A nanobody against a RelE/ParE family toxin

The surface this nanobody covers is a stretch of beta strand and the helices beside it, where hydrophobic side chains lie among lysines, arginines and glutamates. It belongs to a type II toxin-antitoxin system RelE/ParE family toxin from the Patescibacteria group. Nothing here has been assayed; every structure and every effect on binding is a model's prediction.

Target sequence: MVYKFVLTKQAATDLRSLEKETVKRILKKLIWFEKQSEPLHYAKRLREPAAGDVRFRIGDYRAIALINHKQKRIEIVQIGHRREIYL

Starting nanobody: QVKLEESGGGLVQAGGSLRLSCAASGRTFYILVMGWFRQTPGKERELVAAINLLIDETHYADSVKGRFTISRDNAKSTVYLQMNSLKPEDTAVYYCAARGLSPSDVYWGPGTQVTVSS

Numbering runs sequentially along each chain and follows no antibody scheme. At the start, the binder's CDR1 lies against target residues Leu7 to Lys9, CDR2 meets the helical Arg16, Lys20, Val23 and Lys24, and CDR3 reaches Phe5, Leu30, Ile31 and Glu34. Each candidate is made from the working design, the best so far, and compared with it.

The Ile55→Thr/Gly100→Thr candidate is predicted to be much the weaker binder. In CDR2, Ile55 rests against the target's Lys20, Val23 and Lys24, with a backbone hydrogen bond to Lys20, while Gly100 in CDR3 has no steady contact. The mutant cannot be placed reliably. Threonine may offer too little hydrocarbon for valine and the lysine stems, though either mutation could be responsible.

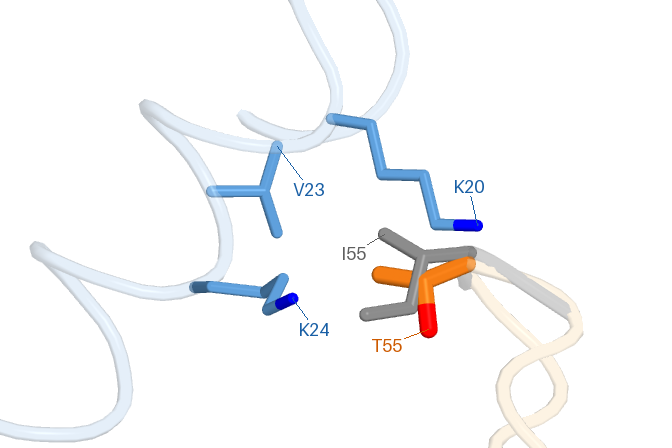
Ile55→Thr laid onto the earlier pose by target Lys20, Val23 and Lys24, with the old side chain gray, the new orange and the target blue. The close-ups each come from a single predicted structure, whose polar contacts are dashed; the description keeps to bonds found in a majority of the models.

In a word, the prediction for Asn52→Phe/Leu101→Arg is worse, and by a long way. Asn52 in CDR2 only grazes the target's Leu27, but Leu101 in CDR3 nestles among Phe5, Leu30 and Ile31. No dependable pose emerges. Burying a charge in that greasy patch is the likely problem, although the phenylalanine could also crowd the interface.

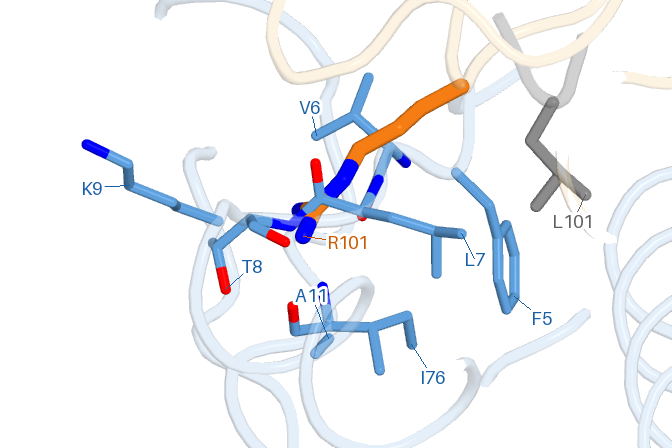
Leu101→Arg laid onto the earlier pose, near target residues including Phe5, Val6 and Leu7.

Against the working design, Phe29→Glu/Glu57→Asp ranks about equally for predicted binding. CDR1 position 29 gives up its packing against the target's Thr8 and Lys9, while in CDR2 Asp57 keeps the salt bridge to Lys24 and adds one to Lys20. The loss and gain may cancel, or both may be minor. The starting design stays.

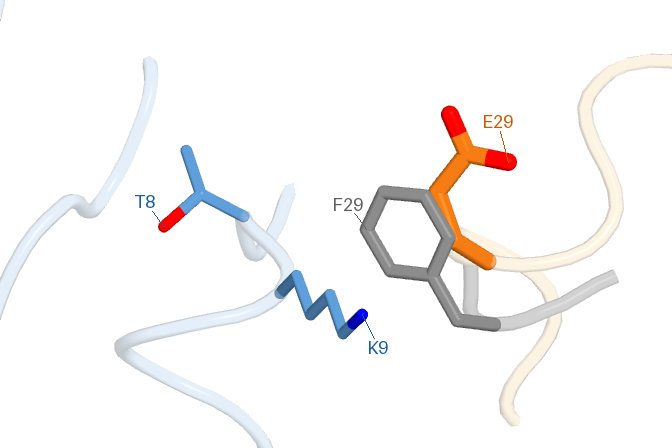
Phe29→Glu beside target Thr8 and Lys9.

With Tyr30→Lys/Ser102→Tyr, modelled affinity is greatly diminished. Tyr30 in CDR1 covers the target's Leu7, and Ser102 in CDR3 hydrogen-bonds to Glu34. The candidate's position is uncertain, but lysine is plausibly a poor partner for leucine, and tyrosine may be too large to replace serine's short polar link.

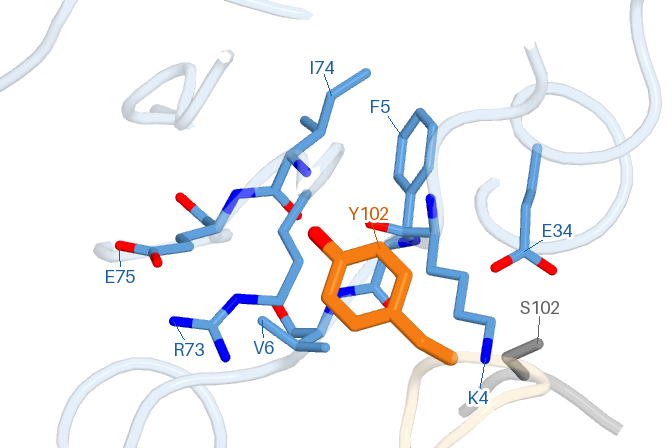
Ser102→Tyr laid onto the earlier pose, near target residues including Phe5, Val6 and Glu34.

The computed affinity of Ile55→Asn/Asp105→Tyr trails the working design's by a wide margin, and there is no trustworthy pose. Asp105 in CDR3 only brushes the target's Lys4, whereas Ile55 is well engaged with Lys20, Val23 and Lys24. I suspect the polar residue at 55, but losing an acid near a lysine could contribute.

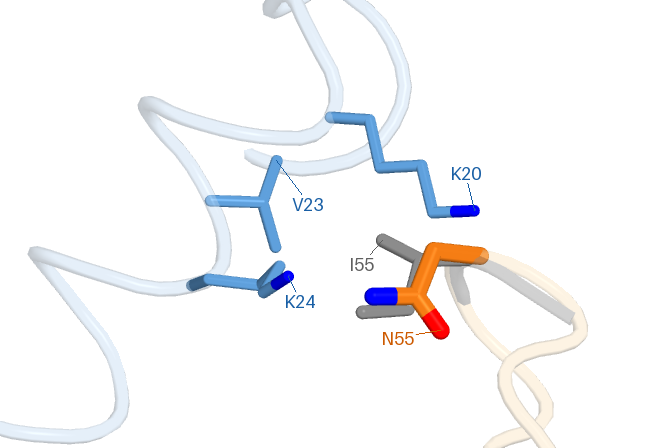
Ile55→Asn laid onto the earlier pose by target Lys20, Val23 and Lys24.

Phe29→Trp/Leu101→Met lowers predicted affinity. The old residues meet the target's Thr8 and Lys9, and its Phe5, Leu30 and Ile31, respectively; the new ones cannot be located with confidence. Both remain hydrophobic, which suggests that shape matters at one or both sites.

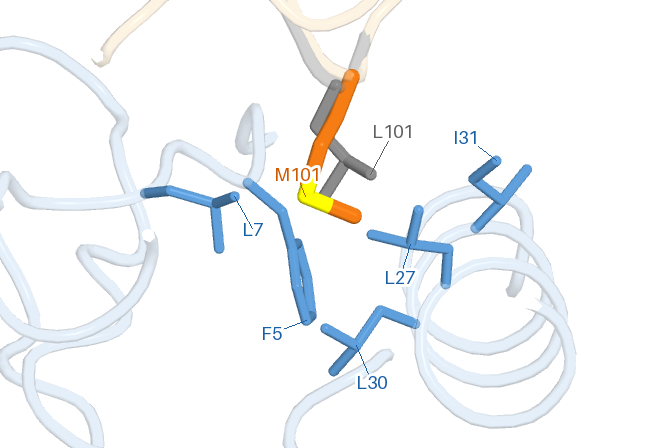
Leu101→Met among target Phe5, Leu7, Leu27, Leu30 and Ile31.

The Leu32→Phe candidate is predicted to be much the stronger binder. This CDR1 leucine touches only the target's Leu7, while the ring spans Leu7 and Leu27, apparently filling hydrophobic space between strand and helix. The binder's Phe29 also leaves Lys9 and picks up Val6, Arg73 and Glu75. This becomes the working design.

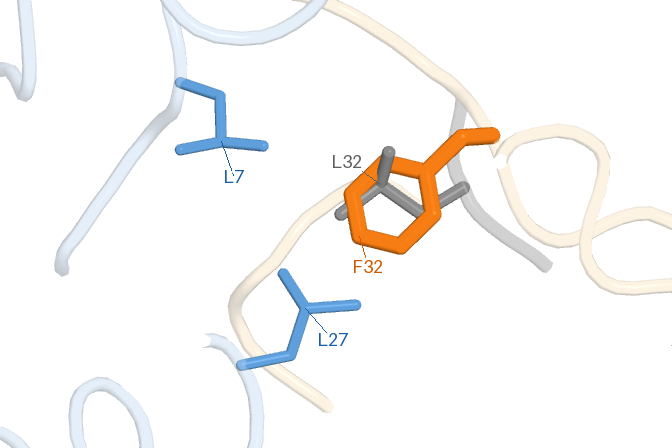
Leu32→Phe with target Leu7 and Leu27.

For Ile55→Leu, the computed verdict is worse. Leucine keeps the backbone hydrogen bond and the same neighbours, Lys20, Val23 and Lys24. Elsewhere, the binder's Tyr30 gains the target's Arg16 and Leu54 gains Leu15, but Glu57 loses its packing against Lys24, and Leu101 loses Val6 and Leu7. The different branching seems to shift how the whole binder sits.

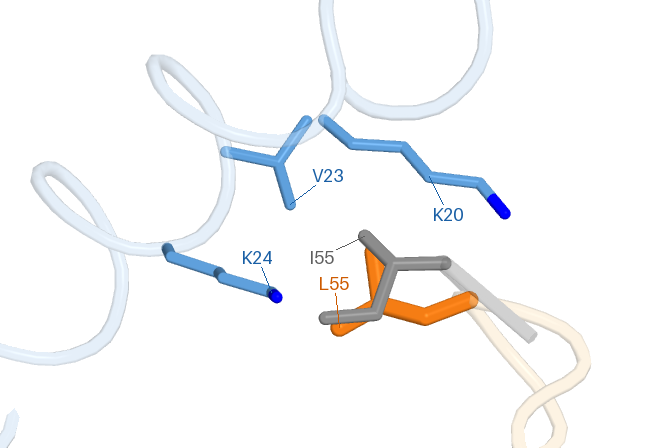
Ile55→Leu with target Lys20, Val23 and Lys24.

Ile55→Val/Asp56→Glu ranks far below the working design for predicted binding. Valine still meets the target's Lys20 and Val23 but loses Lys24 and the backbone hydrogen bond, and position 56 gives up its faint contact with Lys20. The binder's Phe29 slips back to Lys9, away from Val6, Arg73 and Glu75. Valine may simply be too short, though its effect is not isolated.

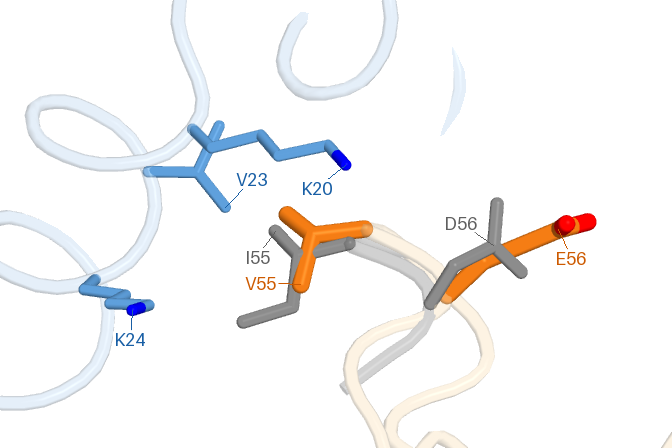
Ile55→Val/Asp56→Glu near target Lys20, Val23 and Lys24.

With Arg27→Tyr/Val33→Ile, modelled affinity improves. Neither CDR1 position steadily touches the target before or after, and the only change is that the binder's Glu57 loses packing against Lys24. The contacts do not explain the gain; an effect on loop shape is a guess. Both mutations join the working design.

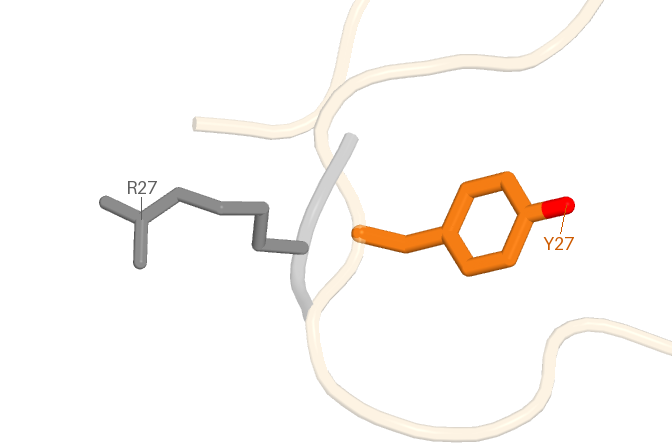
Arg27→Tyr, with no target residue close enough to draw.

The computed affinity of Phe32→Leu/Gly100→Leu exceeds that of the working design. Restored to leucine, position 32 keeps the target's Leu27 but releases Leu7, while Leu100 lightly touches Val6 and Arg73 where glycine had no steady contact. The binder's Leu54 gains Leu15 and Val23, and Asp105 forms a salt bridge with Arg73. The pair may seat the loops better, and the ring at 32 is evidently dispensable in this setting. Both mutations are carried forward.

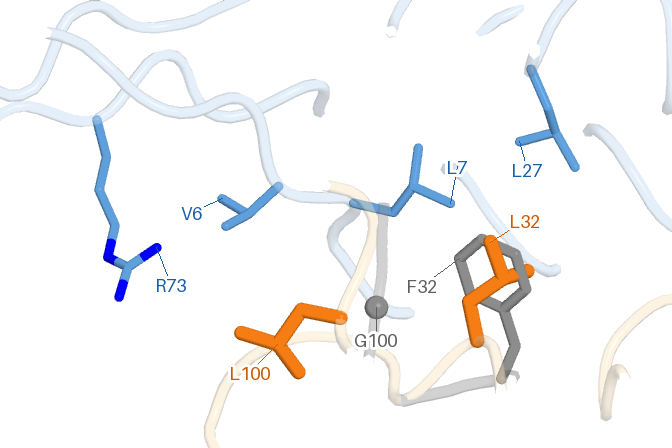
Phe32→Leu/Gly100→Leu with target Val6, Leu7, Leu27 and Arg73.

Leu101→Phe/Ser102→Phe sharply lowers predicted affinity. Leu101 by now contacts the target's Phe5, Leu7, Leu30 and Ile31, and Ser102 bonds to Glu34. No reliable pose survives. Two adjacent rings are probably too bulky, and phenylalanine has no hydroxyl to offer the glutamate.

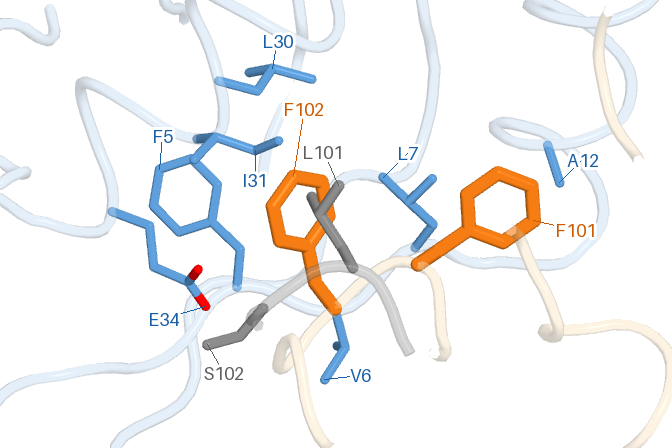
Leu101→Phe/Ser102→Phe near target residues including Phe5, Leu30, Ile31 and Glu34.

The Leu54→Phe candidate is expected to be much the weaker binder. In CDR2, leucine fits among the target's Ala12, Leu15, Arg16 and Val23. Phenylalanine keeps the first two and reaches Leu7, but loses Arg16 and Val23. Since both residues are hydrophobic, I read this as a mismatch of size or shape.

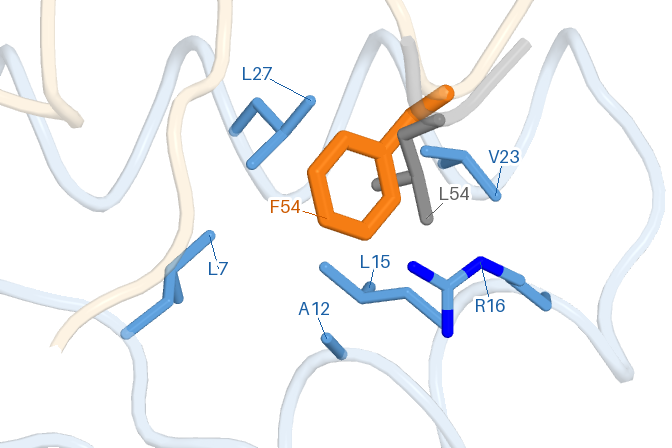
Leu54→Phe with target Leu7, Ala12, Leu15, Arg16, Val23 and Leu27.

In a word, Leu101→Ile/Asp105→Gln is predicted to be worse. Isoleucine keeps the target's Phe5, Leu7 and Ile31 but trades Leu30 for Val6. Glutamine still lies against Lys4 but, being neutral, forfeits the salt bridge to Arg73. Either loss could account for the decline.

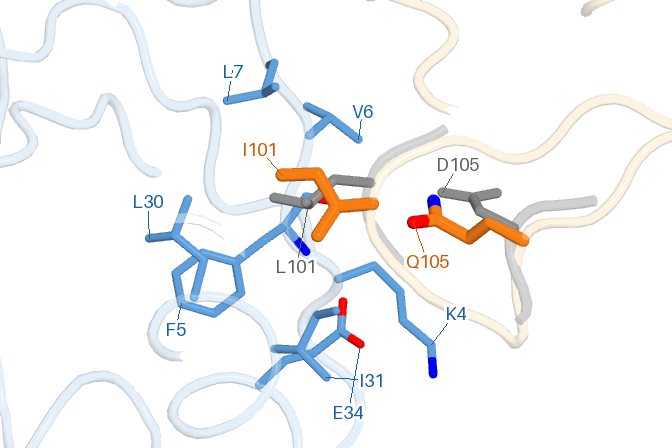
Leu101→Ile/Asp105→Gln near target residues including Lys4, Phe5, Leu30 and Ile31.

Ile33→Val/Pro103→Ser ranks below the working design for modelled binding. Position 33 has no steady target contact either way. In CDR3, Pro103 leans on the target's Ile31, whereas serine only skims Glu34 and Lys35, and the binder's Asp105 switches its salt bridge from Arg73 to Lys4. Proline's packing and stiffness may be missed, but undoing Ile33 could matter too.

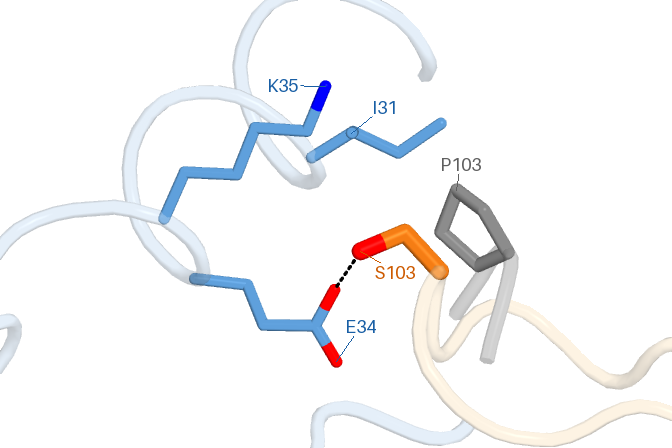
Pro103→Ser near target Ile31, Glu34 and Lys35.

With Tyr30→Phe/Leu54→Phe, predicted affinity is greatly diminished. Phe30 keeps the backbone-to-backbone hydrogen bond with the target's Leu7 and the packing against Leu7 and Ala12, but loses tyrosine's hydrogen bond to Arg16. The binder's Leu32 loses Leu27, and Ile55 loses Val23. Phe54 retains all of leucine's partners this time, so its bulk may be displacing other binder residues instead. Because Leu54→Phe fares so poorly alone, the cost of the missing hydroxyl is unclear.

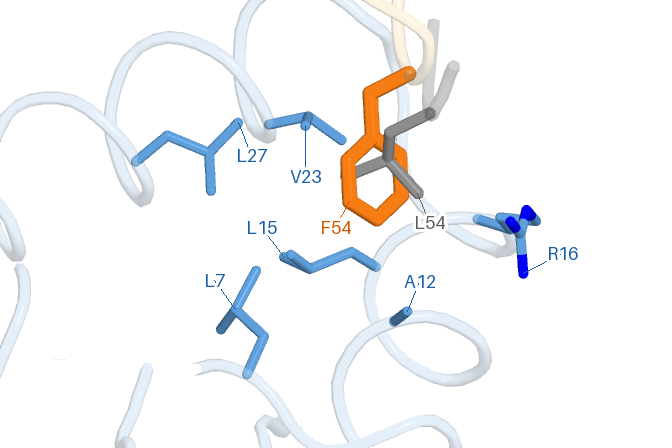
Leu54→Phe with target Leu7, Ala12, Leu15, Arg16, Val23 and Leu27.

The best design overall comes from the Phe32→Leu/Gly100→Leu candidate and differs from the start by Arg27→Tyr/Val33→Ile/Gly100→Leu. Its interface is confidently modelled, and it is predicted to bind far better than the starting nanobody.

Final nanobody: QVKLEESGGGLVQAGGSLRLSCAASGYTFYILIMGWFRQTPGKERELVAAINLLIDETHYADSVKGRFTISRDNAKSTVYLQMNSLKPEDTAVYYCAARLLSPSDVYWGPGTQVTVSS

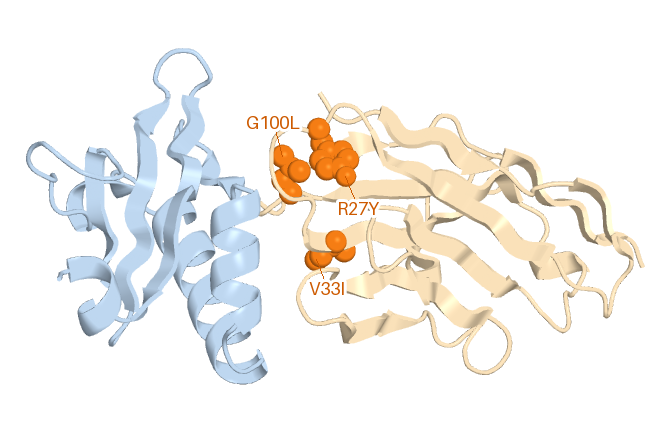
The whole final complex, target pale blue and binder pale orange, with side chains that differ from the start as orange spheres.

The predictions favor closely fitted aliphatic side chains at the heart of this interface: binder Leu54 against target Ala12, Leu15, Arg16 and Val23; Ile55 against Lys20, Val23 and Lys24; and Leu101 against Phe5, Leu7, Leu30 and Ile31. Position 32 suits a hydrophobe that reaches the target's Leu27, either phenylalanine or, in the design carrying Leu100, leucine. Tyr27 and Ile33 are favored as a pair without steady target contact.

Around that core, the favored design has binder Phe29 and Tyr30 along the strand at target Leu7, Pro103 against Ile31, the small hydroxyl of Ser102 for Glu34, and acids at 57 and 105 for Lys24 and Arg73. These were changed only in pairs, so their individual worth is less certain. The clearest things to avoid are phenylalanine at 54 and even the conservative leucine at 55. Paired mutations also argue against smaller or polar residues at 55, charge or altered shape at 101, and aromatic bulk at 102.